Student: The target is a lipocalin family protein from Tenacibaculum amylolyticum: MMRNIKVVGIILLVQLCFSACSKNLEENEIQDQDPIIGTWHLFSEEGIELTLCEQKGTVTYGEDSIYTLNLYQLVDGECISDGEIDLGTWSNKGNGEYEIKTKVLDIESTSIQKIIFSDDFNSFTAEEENGYTYVVKRK

The starting minibinder is: MKINIKNISKNYKDQLKILEEILNSVKDPESAKEGLEILKEMKNAADSPHITRVIEAVEKKIKEYL

Co-folded model of the target and the binder:
């Protein structure tokens, strides 16, 4: 009972929020602006906050459907940029699912992730098909 | 192929070099089976979805030789 009530309550609150912004959202639907568009810095993996160096890493979702990933890692006490390590594409498959295609070592790979945005759309949690989770924050 | 992964740096680029060596070393079913065992160990030790996705892509590519 409580889980069903919580789910219904969350849905109703989201619907009320959408109603308050619906006219602007409907006009923006013609512009096709996905909330994932932008640059996000890494924050946590599997519920554990990343180091400050690792958090300098970014993922960018472009309006042109280009996906890029940049990482930083500690090497001998220094935070070293690995530069742009992934270049690929992204698409919204609906129902909170995003498809990301990248090419590394001349191998094309596809990742489907379930993405849940925060209420203010300044962060999201992603879950990969194998259950791995991470959080990013809008830069 | 004789790739020792027990002392692998956690550095992303170093791990990519190992994966590239596996790809370049696989040329028949026997080397593919050896490569897959190394990749399984790398995947079990992986602490990042970024490297895990690349490992899985290499696994899929190598399986074409089986």
């Amino acid at each position: 009972m409580m889980r069903n009530i919580k789910v219904v309550g969350i849905i109703l609150l989201v619907q009320l929020c959408f109603s308050a912004c619906s006219k602007n959202l409907e006009e923006n639907e013609i512009q096709d602006q996905d909330p994932i568009i932008g640059t996000w810095h890494l924050f946590s993996e599997e519920g554990i906050e990343l180091t400050l160096c690792e958090q300098k890493g970014t993922v960018t979702y472009g309006e042109d459907s280009i996906y890029t990933l940049n990482l930083y890692q500690l090497v001998d006490g220094e935070c070293i940029s690995d530069g742009e390590i992934d270049l690929g594409t992204w698409s919204n498959k609906g129902n909170g699912e995003y498809e990301i295609k990248t090419k590394v070592l001349d191998i094309e790979s596809t990742s489907i992730q379930k993405i849940i945005f925060s209420d203010d759309f300044n962060s999201f949690t992603a879950e990969e098909e194998n259950g791995y989770t991470y959080v990013v924050k809008r830069k | 192929m004789k790739i020792n992964i027990k002392n692998i740096s956690k550095n992303y680029k170093d791990q990519l070099k190992i994966l590239e060596e596996i790809l370049n070393s696989v040329k028949d079913p026997e080397s593919a089976k050896e490569g897959l065992e190394i990749l399984k160990e790398m995947k079990n030790a992986a602490d990042s979805p970024h490297i895990t996705r690349v490992i899985e892509a290499v696994e899929k590519k190598i399986k074409e030789y089986l």

Tutor: Every complex and binding outcome here is a prediction from modeling, not a measurement.

Student: Does the binder edit L23V damage binding?

Tutor: It does; predicted binding suffers. L23, in helix 1, packs against target L105 and I107, while valine only grazes I107. It is probably too short for this hydrophobic patch. The starting design remains the template.

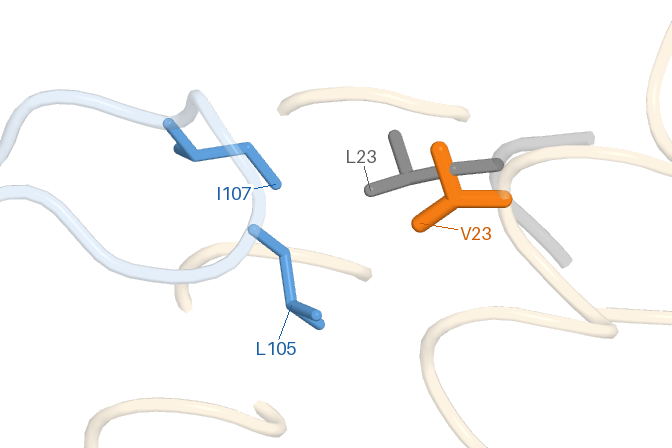
L23V beside target L105 and I107, with the old side chain gray, the new one orange and target residues blue. The close-ups each come from a single predicted structure, whose polar contacts are dashed; the discussion ignores those that don't recur across predictions.

Student: Is N11K with H50Y stronger, weaker or unchanged?

Tutor: Much weaker, by prediction. Loop residue N11 brushes target Q73 and D82, and H50, in helix 3, rests on target L69 and L71. This design has no reliable placement, so contacts cannot assign blame.

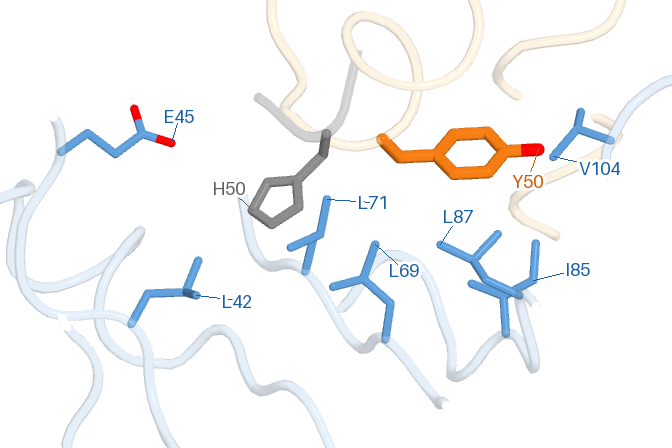
H50Y near target L69, L71 and I85.

Student: With K13R, L23E and A57I, is binding tighter or looser?

Tutor: Far looser in the model, again with uncertain docking. In the template, K13 hydrogen-bonds to target D82's backbone, and L23 and A57 both touch target I107. A charge against that greasy patch may be costly, but no edit is isolated.

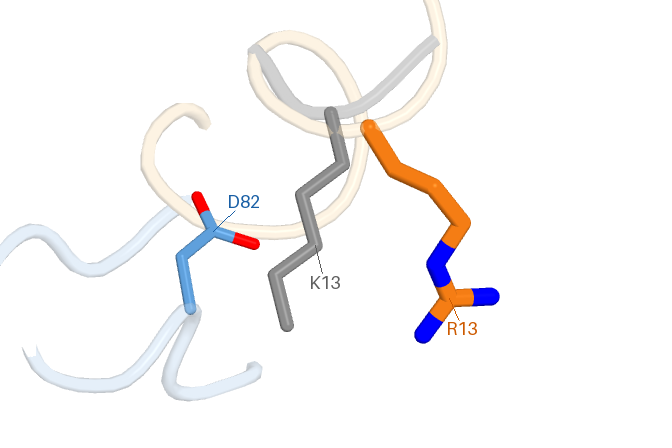
K13R near target D82, overlaid on the template's pose.

Student: Do N11Q and K13H hurt?

Tutor: They do; expected binding falls sharply. Both positions sit by target D82 in the template, but with no dependable new pose, the cause stays open.

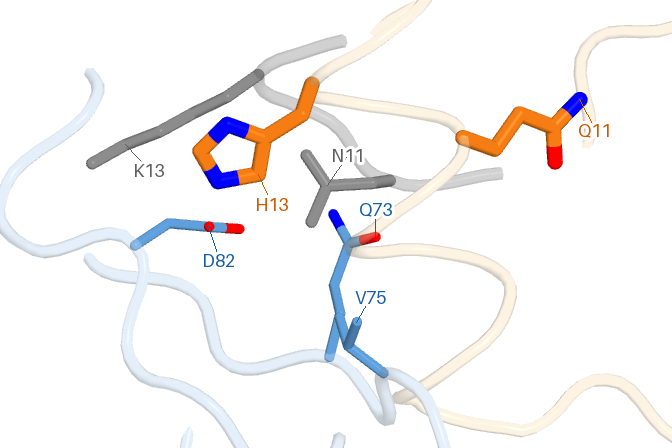
N11Q and K13H near target Q73, V75 and D82, overlaid on the template's pose.

Student: How would you class L16K, P49H and R53K together?

Tutor: As a stronger predicted binder, and the new template. P49 lies against target E45 and Y132; histidine keeps Y132 and adds a hydrogen bond to target E128. K53 preserves arginine's salt bridge to E128, and position 16 moves from target V104 to L105. As the binder shifts, its H50 gains packing on target I85 and a hydrogen bond to D86. The added polar bonds may help, though the edits share the credit.

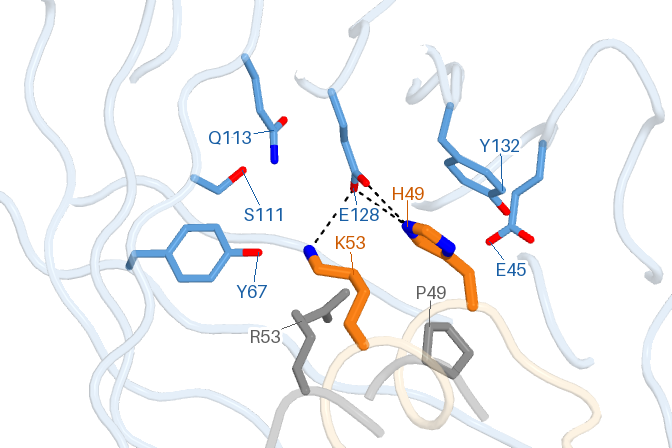
P49H and R53K near target E45, E128 and Y132.

Student: Does H49Q bind more tightly or more loosely than that?

Tutor: Much more loosely, the model suggests. Glutamine still touches target Y132 but loses E128, and the binder moves, taking its Y12 and H50 off target I85. Histidine's ring seems to combine packing and hydrogen bonding in a way the flexible amide does not.

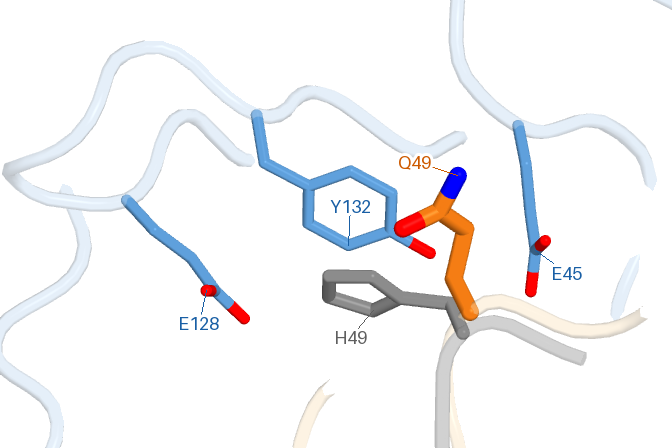
H49Q near target E45, E128 and Y132.

Student: Do K13R, E20M and A46W harm binding?

Tutor: Yes, predicted binding drops steeply. R13 gains a hydrogen bond to target D82's backbone, M20 touches target L105 as glutamate does, and loop position 46 still has no lasting contact. But the pose changes, and binder K16, L19 and L23 all leave L105, which may outweigh the gains.

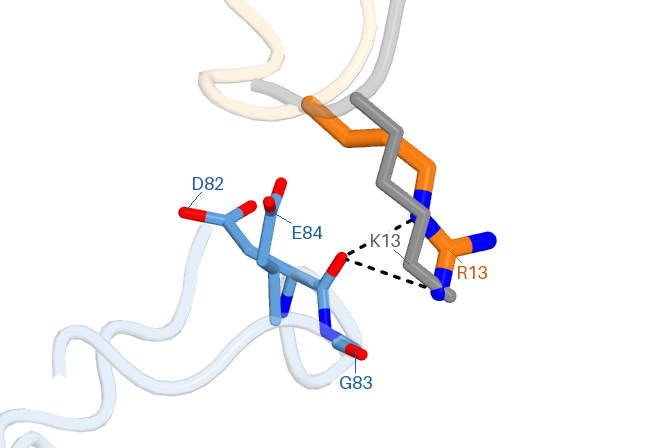
K13R near target D82, G83 and E84.

Student: S9L with A46G: stronger, weaker or no change?

Tutor: Much weaker in the prediction. Neither loop position holds the target before or after, so any effect is presumably indirect. The binder shifts: K10 gains target V75, but K16 loses target L105 and H50 loses target I85.

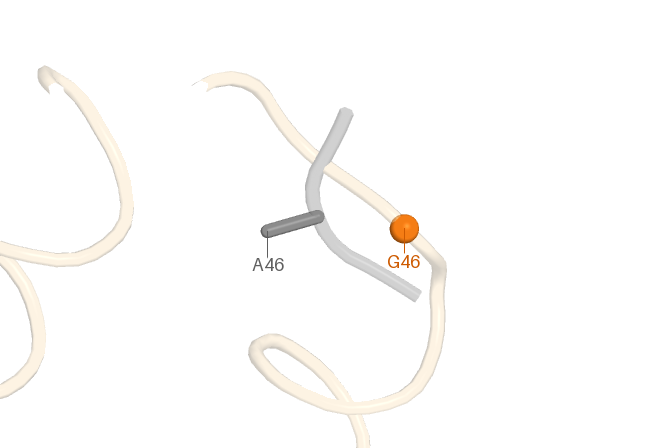
A46G with the old binder overlaid on the new pose and no target residue close enough to draw.

Student: Do S9G, N11H and K61F tighten or loosen binding?

Tutor: They are predicted to loosen it. G9 stays out of contact, H11 packs on target V75, and F61, like lysine, lies against target I107. The binder moves, its E20 leaving target L105 and its H50 leaving I85. Those losses may matter, but no single edit can be blamed.

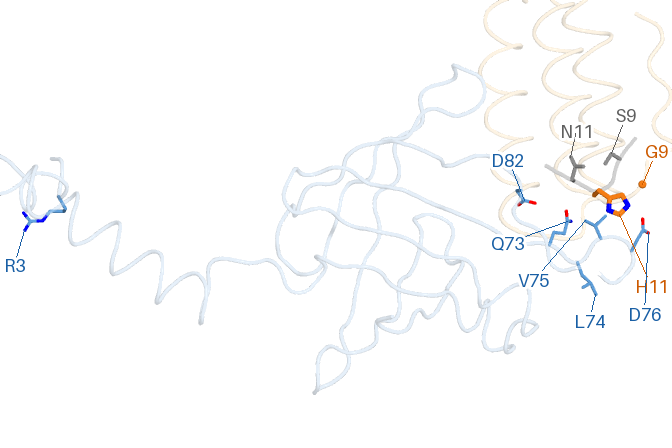
S9G and N11H near target Q73, V75 and D82.

Student: Are N11D, L19G and D47L damaging?

Tutor: Severely, the model says. D11 skims target Q73 just as asparagine does, and position 47 stays off the target. L19 packs on target L105, which glycine hardly reaches, and in the shifted pose binder H50 loses its bond to target D86. Glycine also tends to destabilize helices, making L19G a plausible suspect.

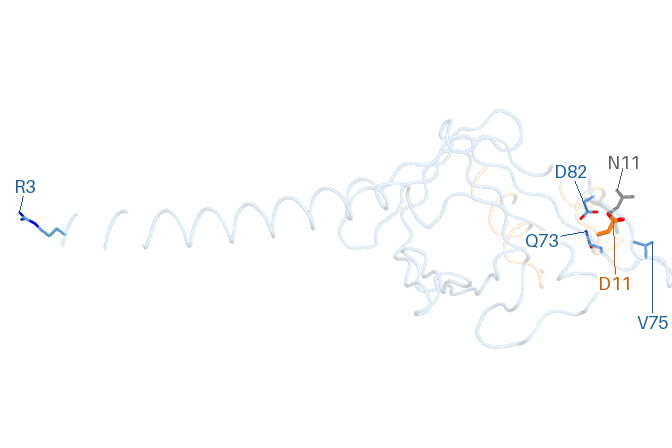
N11D near target Q73, V75 and D82.

Student: Where do M42E, A45E and H50V fall?

Tutor: Among the far weaker predicted binders, with no trustworthy pose. Binder positions 42 and 45, in helix 2, have no stable target contact in the template. Valine cannot make H50's hydrogen bond to target D86, though the added acids might also contribute.

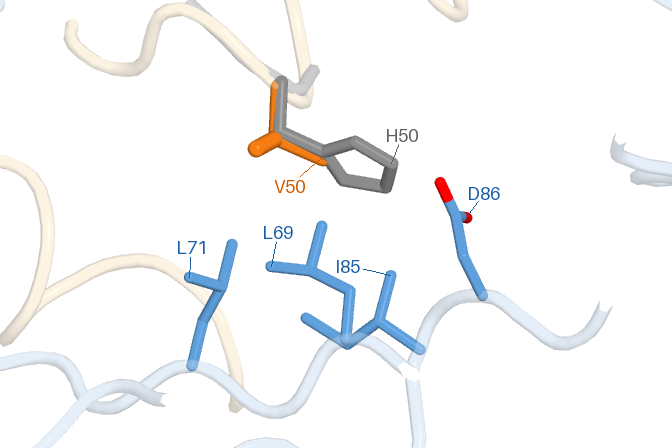
H50V near target L69, L71, I85 and D86, overlaid on the template's pose.

Student: Is Y12R tighter or looser?

Tutor: Tighter, by prediction, and it becomes the template. Y12, in helix 1, packs on target D82 and I85. Arginine keeps the backbone hydrogen bond to target Q73, trades I85 for packing on Q73, and forms a salt bridge with D82. That charge pairing likely drives the gain. The pose adjusts, bringing binder K13 against D82 and taking K16 off target L105.

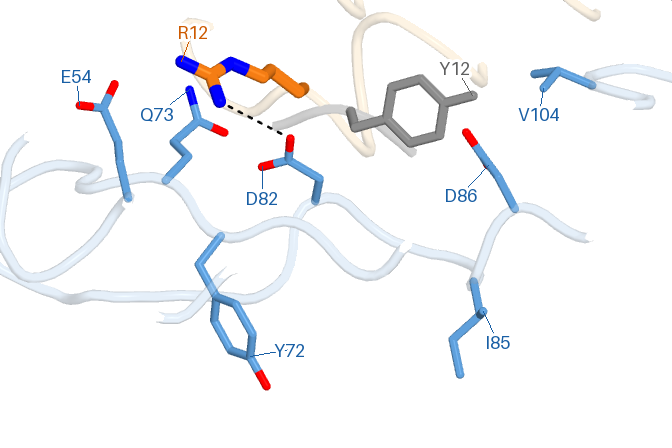
Y12R near target Q73, D82 and I85.

Student: Do K13L and H49I impair binding?

Tutor: They do; modeled binding declines. L13 keeps lysine's packing on target D82 and G83, though without its charge. I49 retains target Y132 but loses E128, echoing H49Q, so that may be the cost.

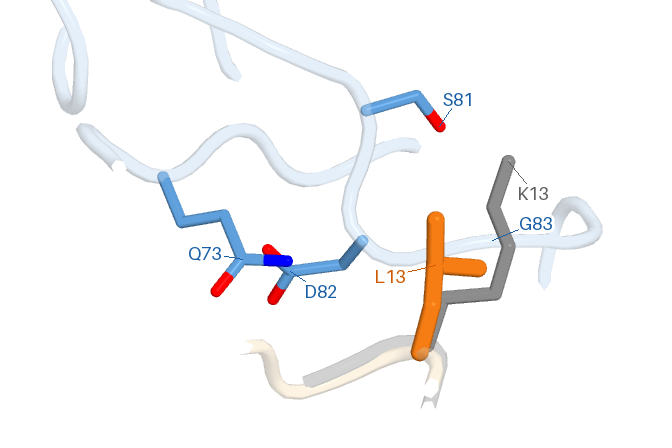
K13L near target S81, D82 and G83.

Student: Stronger, weaker or the same for H49E?

Tutor: Weaker, as computed. Glutamate still packs on target Y132, but replaces the hydrogen bond to target E128 with a nearby like charge, which probably repels it.

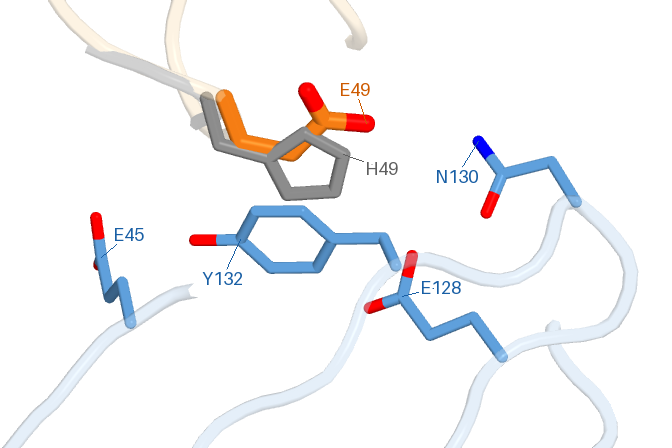
H49E near target E128, N130 and Y132.

Student: Do V54Q and K61L give a tighter or looser hold?

Tutor: A far looser predicted hold. These helix 3 positions still touch target V104 and I107, respectively, while binder R12 loses target Q73 and gains L71. A polar amide may suit V104 poorly, but the contacts don't clearly explain so large a drop.

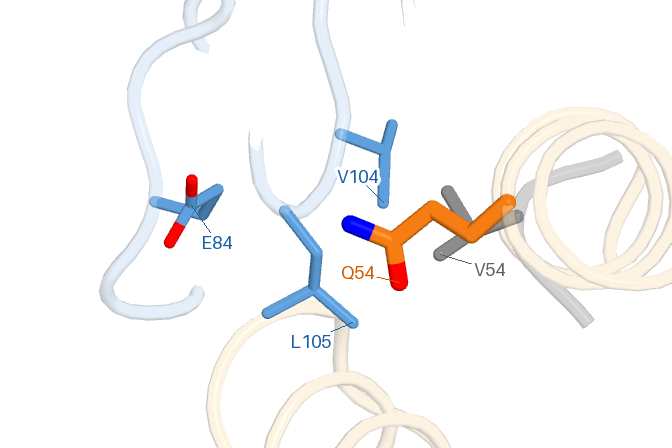
V54Q near target V104 and L105.

Student: Does R12E set binding back?

Tutor: Yes, heavily in the model. The Q73 contacts and D82 salt bridge on the target disappear, and glutamate puts a negative charge beside D82. This supports the inference that charge matters here.

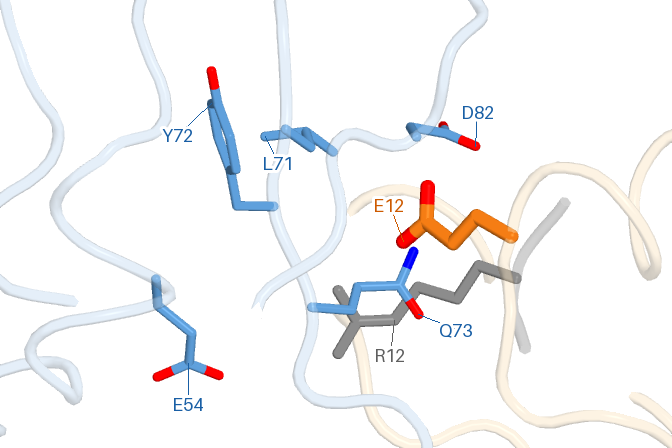
R12E near target Q73 and D82.

Student: How does N11D with H50Y sort?

Tutor: As a stronger predicted binder, so both edits are kept. D11 packs on target V75, which asparagine only brushes. Y50 preserves histidine's packing on target L69 and L71 and its hydrogen bond to D86, and now packs on D86 too, perhaps thanks to its larger ring. Binder K13 gains a hydrogen bond to target S81's backbone. Each edit appears earlier in a poorer design, so companions or template seem to matter, and neither earns sole credit.

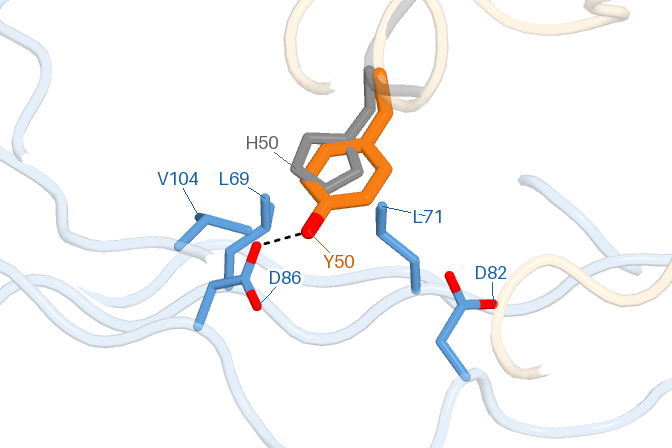
H50Y near target L69, L71 and D86.

Student: Which design is best overall?

Tutor: That one, carrying N11D, Y12R, L16K, P49H, H50Y and R53K. Its interface is confidently modeled, and its predicted binding is far better than the start's: MKINIKNISKDRKDQKKILEEILNSVKDPESAKEGLEILKEMKNAADSHYITKVIEAVEKKIKEYL

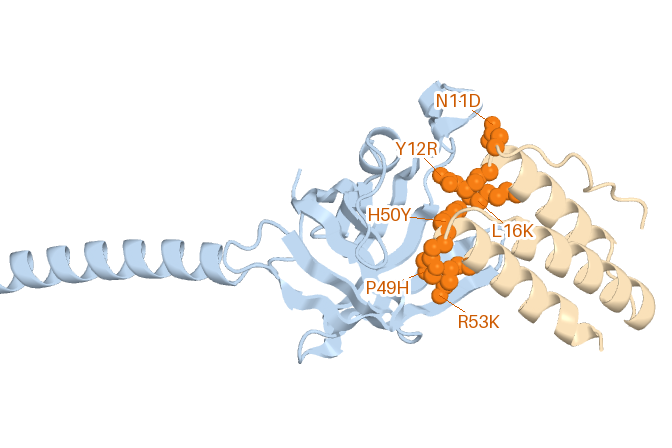
The final complex, with the target pale blue, the binder pale orange and side chains changed from the start as orange spheres.

Student: What does this target want from a binder?

Tutor: The predictions favor positive or hydrogen-bonding side chains facing its acids: arginine at binder position 12 for target D82, and histidine at 49 with lysine at 53 for target E128. Single edits support 12 and 49 most directly. In the final model, binder K16 also pairs with target D86, K13 bonds to target S81's backbone, and D11 rests on target V75.

They also favor covering its hydrophobic patches: leucines at binder 19 and 23 on target L105, with L23 and K61 on I107, valine at 54 on V104, and a hydrogen-bonding ring at 50 spanning target L69, L71 and D86.

They disfavor glutamate at 12 or 49, losing the bond from 49 to E128, and shortening L23. Even edits away from the interface can shift the pose and weaken predicted binding.